The target is an NlpC/P60 domain-containing protein from Sphingomonadaceae. The binder, a nanobody, covers a site formed mainly by the target's N-terminal helix and the loops that follow it.

Target sequence: MSNIVERARAMIGVPFRLHGRSGSGLDCVGLAAVALGRDGASDVPCAYGLRSGDVARAEGWLRAAGLRPVTVARPGDLALVRPGPLQLHLMIGTGTGFVHAHAGLGRVVEMPGVSPWPVLGWWRA

Starting nanobody: QLQLVESGGGLVQAGGSMRLSCAASRNIIGHVMGWHRQAPGKQRELVAKISKDFSIYADSVKGRFTISRDNTKNTVYLQMNSLKVEDTAVYYCAAQDLDTGEEYWGQGTQVTVSS

Predicted complex (target, then binder):
């Protein structure tokens, strides 16, 4: 868990690819799996629940992956955010910003500062 | 300033193997090391990255290429097996400082796979 931010940052520049789970492309679930030190998609559900905007389903996945909700974020926690009414997204908090797979920019990036989207909750491994 | 020097490139027949090396001028422990390649007329693409506790590969090389590092020698390797003509490219070693995000690049080494 102390290496979650390190693993996320190692992925900066990897292309965005919906359902991507390799160095050829990652989506936000794929990036989260790498950051958490999980092997492939077998330990990480598909991004199906995130595209539906269904918060209860997304939170169920986070609990099934062994994460617990927390109220005060620390570096390495995952932020569940809502970019739009039918969209959910996962980002890795760094303490000073976020690493995430950015569909619009087409790659994994680090954004300094506060989330541009409402944060629905923080989740810790 | 971190300097990276690649070696081990050259000409190889399809189906053959080759190992690339990347010597760093100083300690690489705080860096993510990687190999990228650029074929003529194409954009540079990631081949593999390695941190202290994991590695990730492009789909096109998975199962054929292996990245490794020796922190005591400040060296990164790329073992390339089952080489294909489409692996022909200039291969670049790269390092990224995990704290600052600063990137360092080697000069590249040519790998040519002939049929």
């Amino acid at each position: 868990m102390s290496n979650i931010v390190e693993r996320a940052r190692a992925m900066i520049g990897v292309p965005f690819r919906l359902h991507g789970r390799s160095g050829s492309g990652l989506d936000c679930v794929g990036l989260a799996a790498v950051a958490l030190g999980r092997d492939g998609a077998s330990d990480v559900p598909c991004a199906y629940g995130l595209r539906s905007g269904d918060v209860a389903r997304a939170e169920g996945w986070l609990r099934a992956a062994g994460l617990r909700p927390v109220t005060v974020a620390r570096p390495g926690d995952l932020a569940l955010v809502r970019p739009g009414p039918l969209q959910l997204h996962l980002m890795i908090g760094t303490g000073t910003g976020f690493v995430h797979a950015h569909a619009g920019l087409g790659r994994v990036v680090e954004m300094p500062g506060v989330s541009p989207w409402p944060v629905l909750g923080w989740w810790r491994a | 300033q971190l300097q990276l020097v690649e070696s081990g490139g050259g000409l190889v027949q399809a189906g053959g193997s080759m190992r690339l090396s990347c010597a760093a001028s100083r300690n690489i422990i705080g860096h993510v090391m990687g190999w990228h390649r650029q074929a003529p007329g194409k954009q540079r693409e990631l081949v593999a990255k390695i941190s202290k506790d994991f590695s990730i590969y492009a789909d096109s090389v998975k199962g054929r290429f292996t990245i490794s590092r020796d922190n005591t020698k400040n060296t990164v390797y790329l073992q390339m097996n089952s080489l294909k003509v489409e692996d022909t490219a200039v291969y670049y070693c790269a390092a990224q400082d995990l704290d600052t995000g600063e990137e360092y690049w080697g000069q590249g080494t040519q790998v040519t796979v002939s049929s």

Numbering is sequential along each chain rather than by an antibody scheme, and residues are the binder's unless labelled as the target's. The target helix presents charged E6, R7 and R9 beside nonpolar A10 and M11. CDR2 lies against this helix and the target's S22–S24 loop, while CDR3 reaches the helix through L98. All structures and binding changes here are computed predictions, not laboratory measurements.

## Design 1: CDR2 and CDR3

D53→M and I56→V in CDR2, with L98→F in CDR3, make predicted binding far weaker. Methionine cannot keep D53's salt bridge to target R7, valine shortens a side chain resting on target M11, and phenylalanine adds bulk beside target E6 and R9. Any could matter, since no reliable pose emerges. The starting design stays.

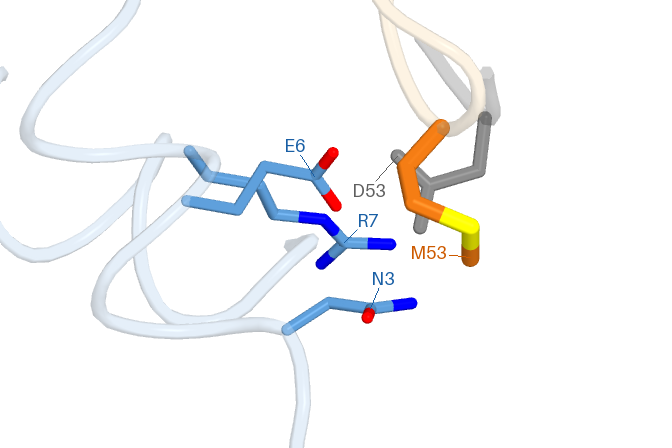
D53→M overlaid on the starting pose near target N3, E6 and R7, with the old side chain gray, the new orange and target residues blue. The close-ups each come from a single predicted structure, whose polar contacts are dashed; the text goes by what most predictions agree on, which may be fewer bonds.

## Design 2: Positions 97 and 101

With D97→S and G101→Y in CDR3, predicted affinity is about unchanged. Position 97 has no steady contact either way. Unlike glycine, Y101 hydrogen-bonds to target R9 and E110 and lies against target R9 and I12. However, L98 loses target R9, perhaps offsetting the gain. Neither substitution is kept.

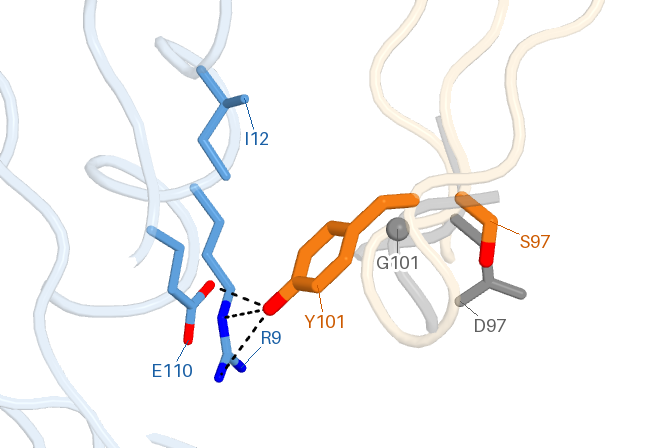
G101→Y and D97→S with target R9, I12 and E110.

## Design 3: Positions 54 and 99

F54→M in CDR2 with D99→K in CDR3 scores above the start, becoming the best design so far. M54 keeps the ring's contacts with target R7, M11 and V34 but loses target A10. Neither residue at 99 touches the target steadily, so the contacts do not explain the gain.

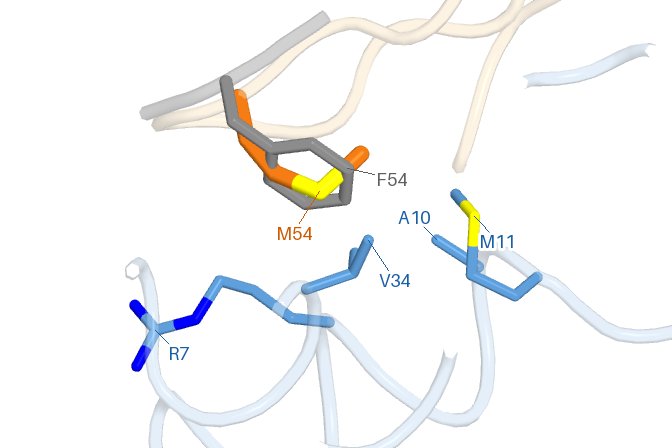
F54→M with target R7, A10, M11 and V34.

## Design 4: Branched side chains

M54→I and I56→L in CDR2 leave predicted binding much the same and are not kept. I54 trades target M11 for target G37, while L56 holds target M11, S22 and G23 but loses target L26. This patch seems to accept several nonpolar shapes.

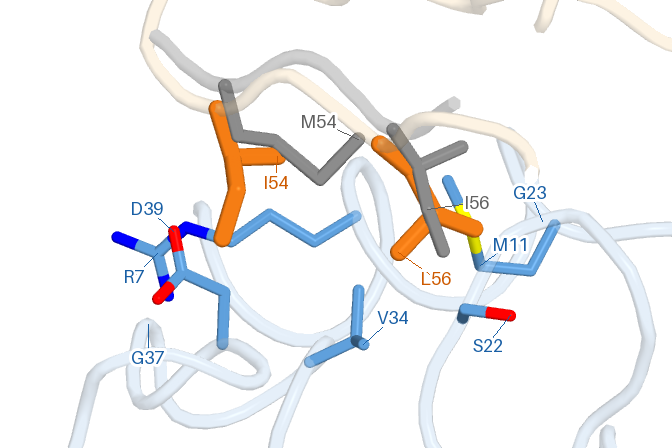
I56→L and M54→I with target R7, M11, S22, G23 and V34.

## Design 5: Positions 53 and 98

After D53→S and L98→I, predicted affinity rises, and both carry forward. I98 rests on target M1 and R9, where leucine met target E6 and R9. Serine gives up the salt bridge to target R7, and K52 loses its bonds to target N3 and E6. Isoleucine may fit better, but the contacts offer no clear explanation.

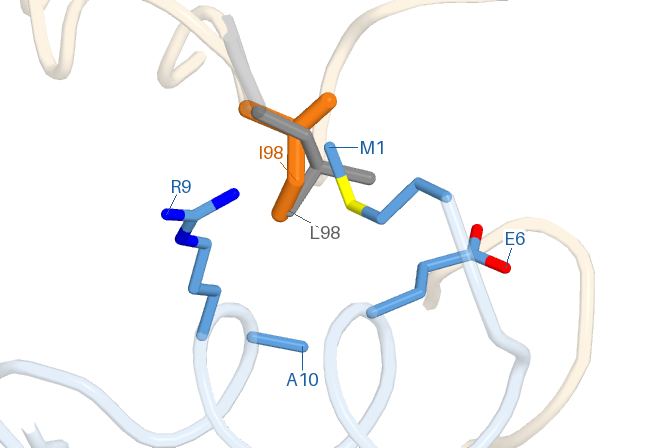
L98→I with target M1, E6, R9 and A10.

## Design 6: Positions 53, 54 and 101

S53→D, M54→F and G101→L give stronger predicted binding, making this the best design so far. D53 regains its salt bridge to target R7, F54 reaches target A10 again, K52 bonds to target N3 and E6, and I98 gains target E6. Where glycine had no steady contact, L101 lies against target R9, I12 and E110. Both the restored CDR2 contacts and the added nonpolar surface plausibly contribute.

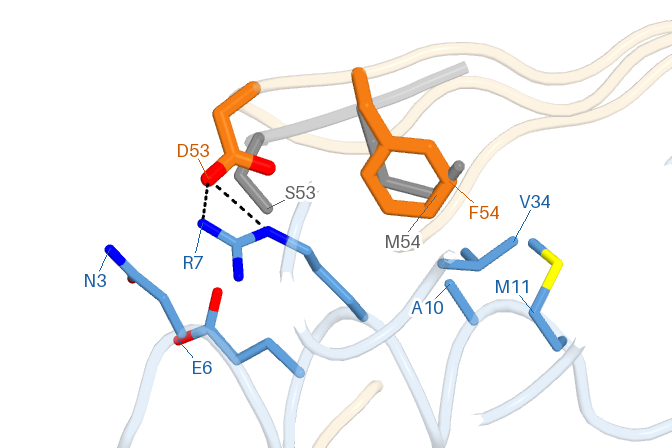
M54→F and S53→D with target N3, E6, R7, A10, M11 and V34.

## Design 7: Positions 99 and 103

K99→S with E103→L, both in CDR3, scores about level with design 6, which stays. Lysine and serine alike only graze target M1 and R9, and neither residue at 103 makes steady contact, consistent with peripheral roles.

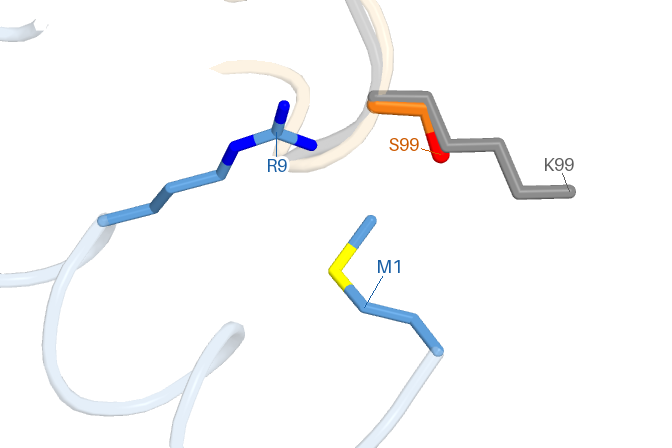
K99→S with target M1 and R9.

## Design 8: Two rings

With D53→H and L101→F, predicted affinity falls sharply, so neither is kept. The binder cannot be placed confidently. Histidine removes the negative charge facing target R7, and phenylalanine may fit less well than leucine against target R9, I12 and E110, but their effects cannot be separated.

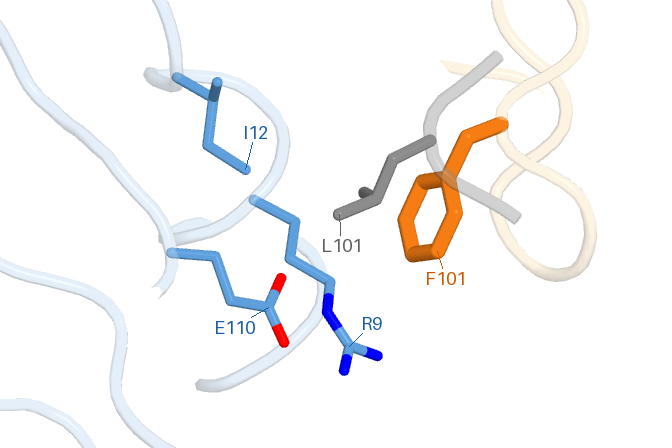
L101→F with target R9, I12 and E110.

## Design 9: Charges in CDR3

Q96→R, K99→S and L101→R together score far below design 6. R96 gains packing against target I12, while S99 loses lysine's faint contacts. R101 replaces leucine's packing with a salt bridge to target E110 but sits close to the positive target R9. Repulsion may unsettle the interface, as hydrogen bonds from I98 to target R9 and K52 to target N3 also disappear.

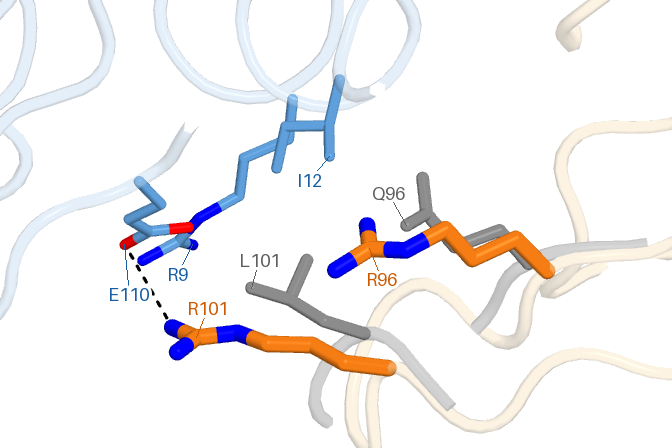
L101→R and Q96→R with target R9, I12 and E110.

## Design 10: Positions 49 and 98

K49→I in CDR2 and I98→R in CDR3 make predicted binding much weaker and are dropped. No dependable pose results. Isoleucine cannot reproduce K49's hydrogen bonds to the backbone of target A10 and I12, and R98 would bring positive charge near target R9. Either could be costly.

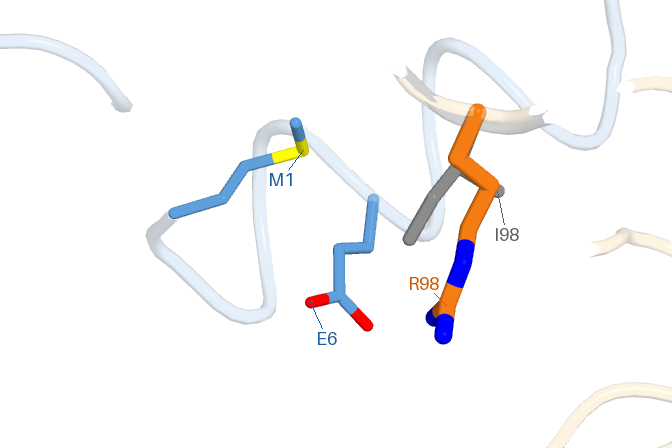
I98→R overlaid on the earlier pose, with target M1 and E6.

## Design 11: Positions 52 and 96

Under K52→S and Q96→R, predicted affinity holds roughly steady, and design 6 stays. Serine loses the hydrogen bond to target N3 and salt bridge to target E6. R96 may compensate: it rests on target I12, which glutamine only brushes, and hydrogen-bonds to its backbone. With Q96→R and K99→S each tolerated elsewhere, L101→R becomes the likeliest cause of design 9's fall.

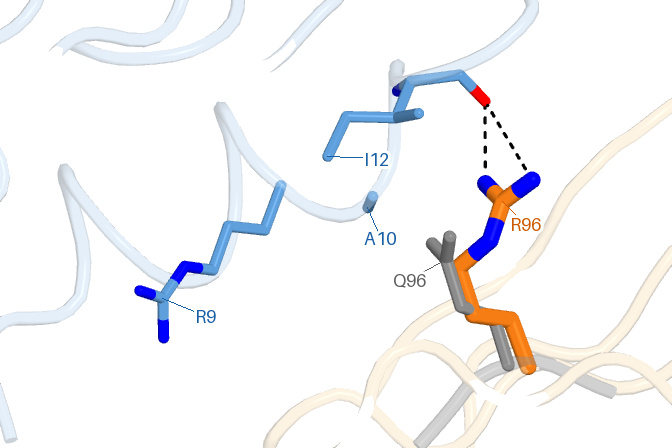
Q96→R with target R9, A10 and I12.

## Design 12: Positions 54, 98 and 101

The combination of F54→R, I98→Y and L101→Q scores far below the best design so far, without a reliable pose. Three nonpolar contact residues become more polar at once. R54 would also face the like charge of target R7, and Y98 would need more room beside target E6.

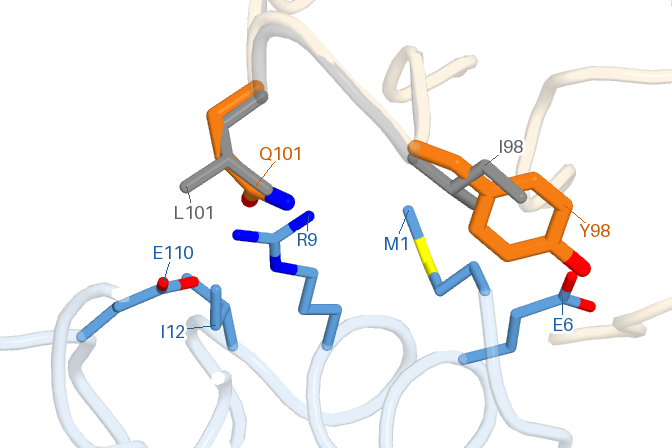
L101→Q and I98→Y overlaid on the earlier pose, with target M1, E6, R9, I12 and E110.

## Design 13: Positions 53 and 96

D53→S and Q96→Y greatly weaken predicted binding, and neither is kept. The pose is uncertain. Serine forfeits the salt bridge to target R7, yet design 5 improves despite that loss. The cause may be tyrosine's bulk near target R9 and I12, or serine's different neighbours here.

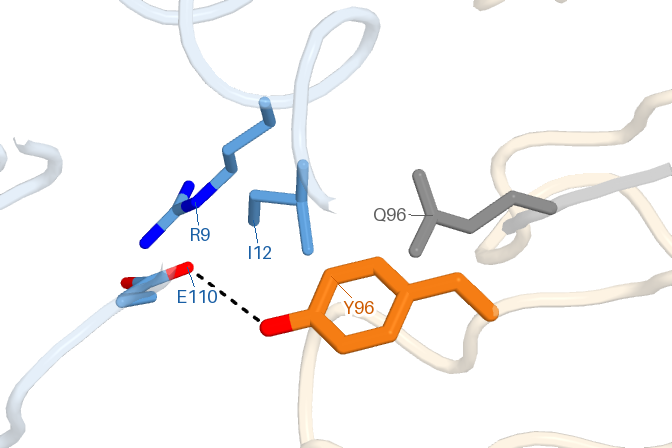
Q96→Y with target R9, I12 and E110.

## Design 14: Tyrosine and isoleucine

With F54→Y and K99→I, predicted affinity falls steeply, and design 6 stays. No trustworthy pose shows why. Tyrosine's hydroxyl may be poorly accommodated among nonpolar target A10, M11 and V34, though the change at 99, which hardly touches the target, could also alter CDR3.

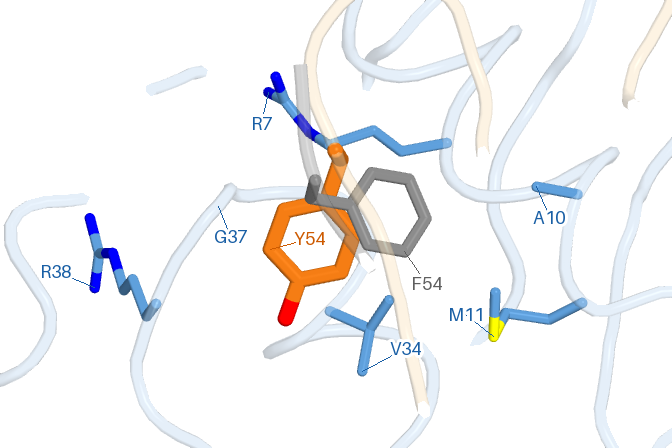
F54→Y with target R7, A10, M11, V34, G37 and R38.

## Design 15: Positions 58 and 99

A58→E in CDR2 with K99→T scores far below design 6. E58 settles against target S24, which alanine only skims, and D59 gains a hydrogen bond to that residue. T99 loses merely glancing contacts with target M1 and R9. These contacts do not account for the fall.

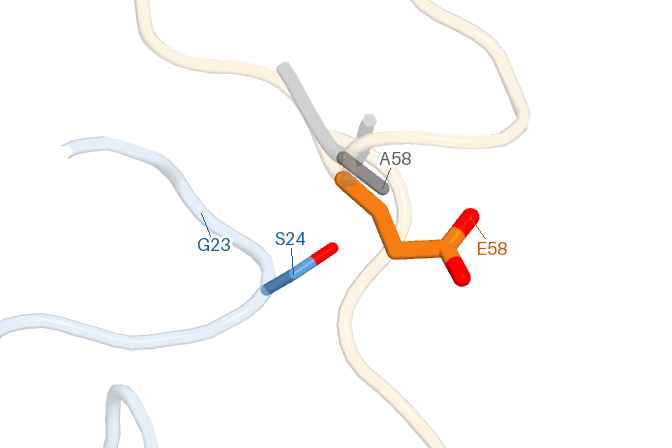
A58→E with target G23 and S24.

## Design 16: Neighbours in CDR2

After I56→L and Y57→R, predicted binding is far weaker, and both are dropped. L56 still meets target M11, S22 and G23, and R57 keeps the backbone hydrogen bond to target G23, leaving the result unexplained by contacts. Since design 4 tolerates L56, suspicion leans toward R57.

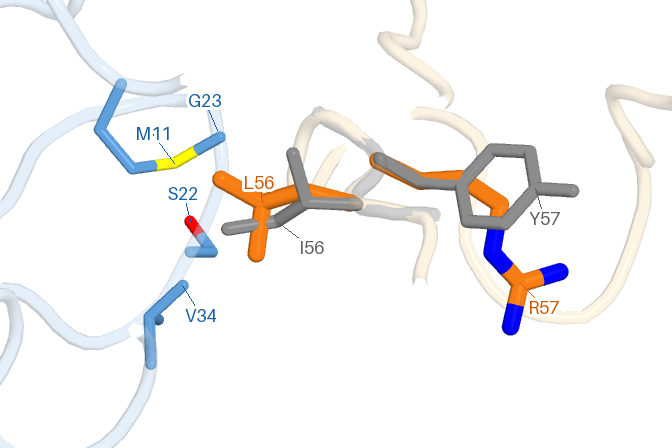
I56→L and Y57→R with target M11, S22, G23 and V34.

## Design 17: Across the CDRs

V32→A in CDR1, with K49→G and L101→D, scores far below design 6 and yields no confident placement. Alanine offers less surface to target A10, glycine removes the side chain that bonds to the target backbone, and aspartate puts negative charge near target I12 and E110. All could contribute.

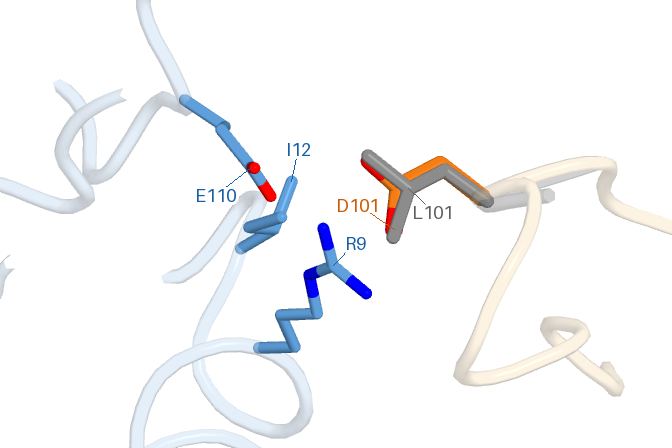
L101→D overlaid on the earlier pose, with target R9, I12 and E110.

## Design 18: Two tyrosines

F54→Y and Q96→Y make predicted binding much weaker, with no reliable pose, and are not kept. They add a hydroxyl near target M11 and V34 and bulk near target R9 and I12. Each also appears in an earlier large fall, but neither is tested alone.

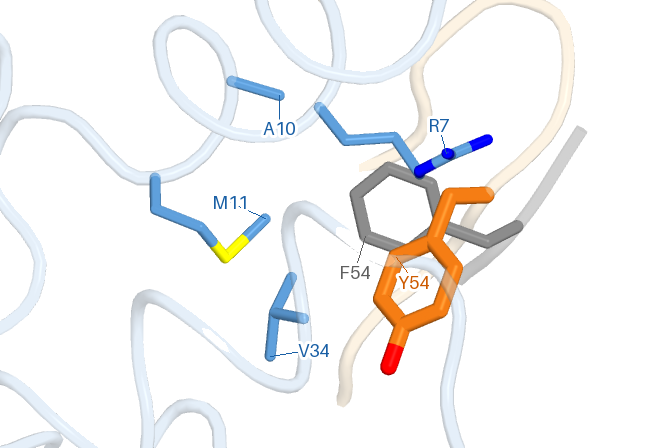
F54→Y with target R7, A10, M11 and V34.

## What the predictions favor

Design 6 ranks best overall, scoring far above the start with a moderately confident predicted interface. It differs from the start by L98→I, D99→K and G101→L.

Final nanobody: QLQLVESGGGLVQAGGSMRLSCAASRNIIGHVMGWHRQAPGKQRELVAKISKDFSIYADSVKGRFTISRDNTKNTVYLQMNSLKVEDTAVYYCAAQDIKTLEEYWGQGTQVTVSS

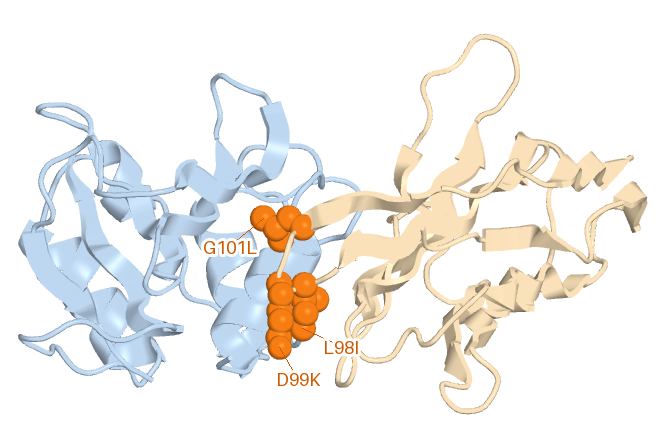
The final complex, with the target pale blue, the binder pale orange and side chains that differ from the start as orange spheres.

The predictions favor nonpolar side chains around the target helix: V32 on target A10, F54 on target M11 and V34, I56 on target M11 and the adjoining loop, I98 on target E6, and L101 across target R9, I12 and E110. Methionine or isoleucine also appears acceptable at 54.

Polar contacts surround this packing. K49 and Y57 hydrogen-bond to the target backbone, and framework D59 pairs with target R17. K52 and D53 complement target E6 and R7, although each can give way to serine in some combinations.

Judging from substitutions made in groups, the predictions favor keeping K49 and Y57, and avoiding polar groups at 54, charge at 101, larger side chains at 98 and tyrosine at 96.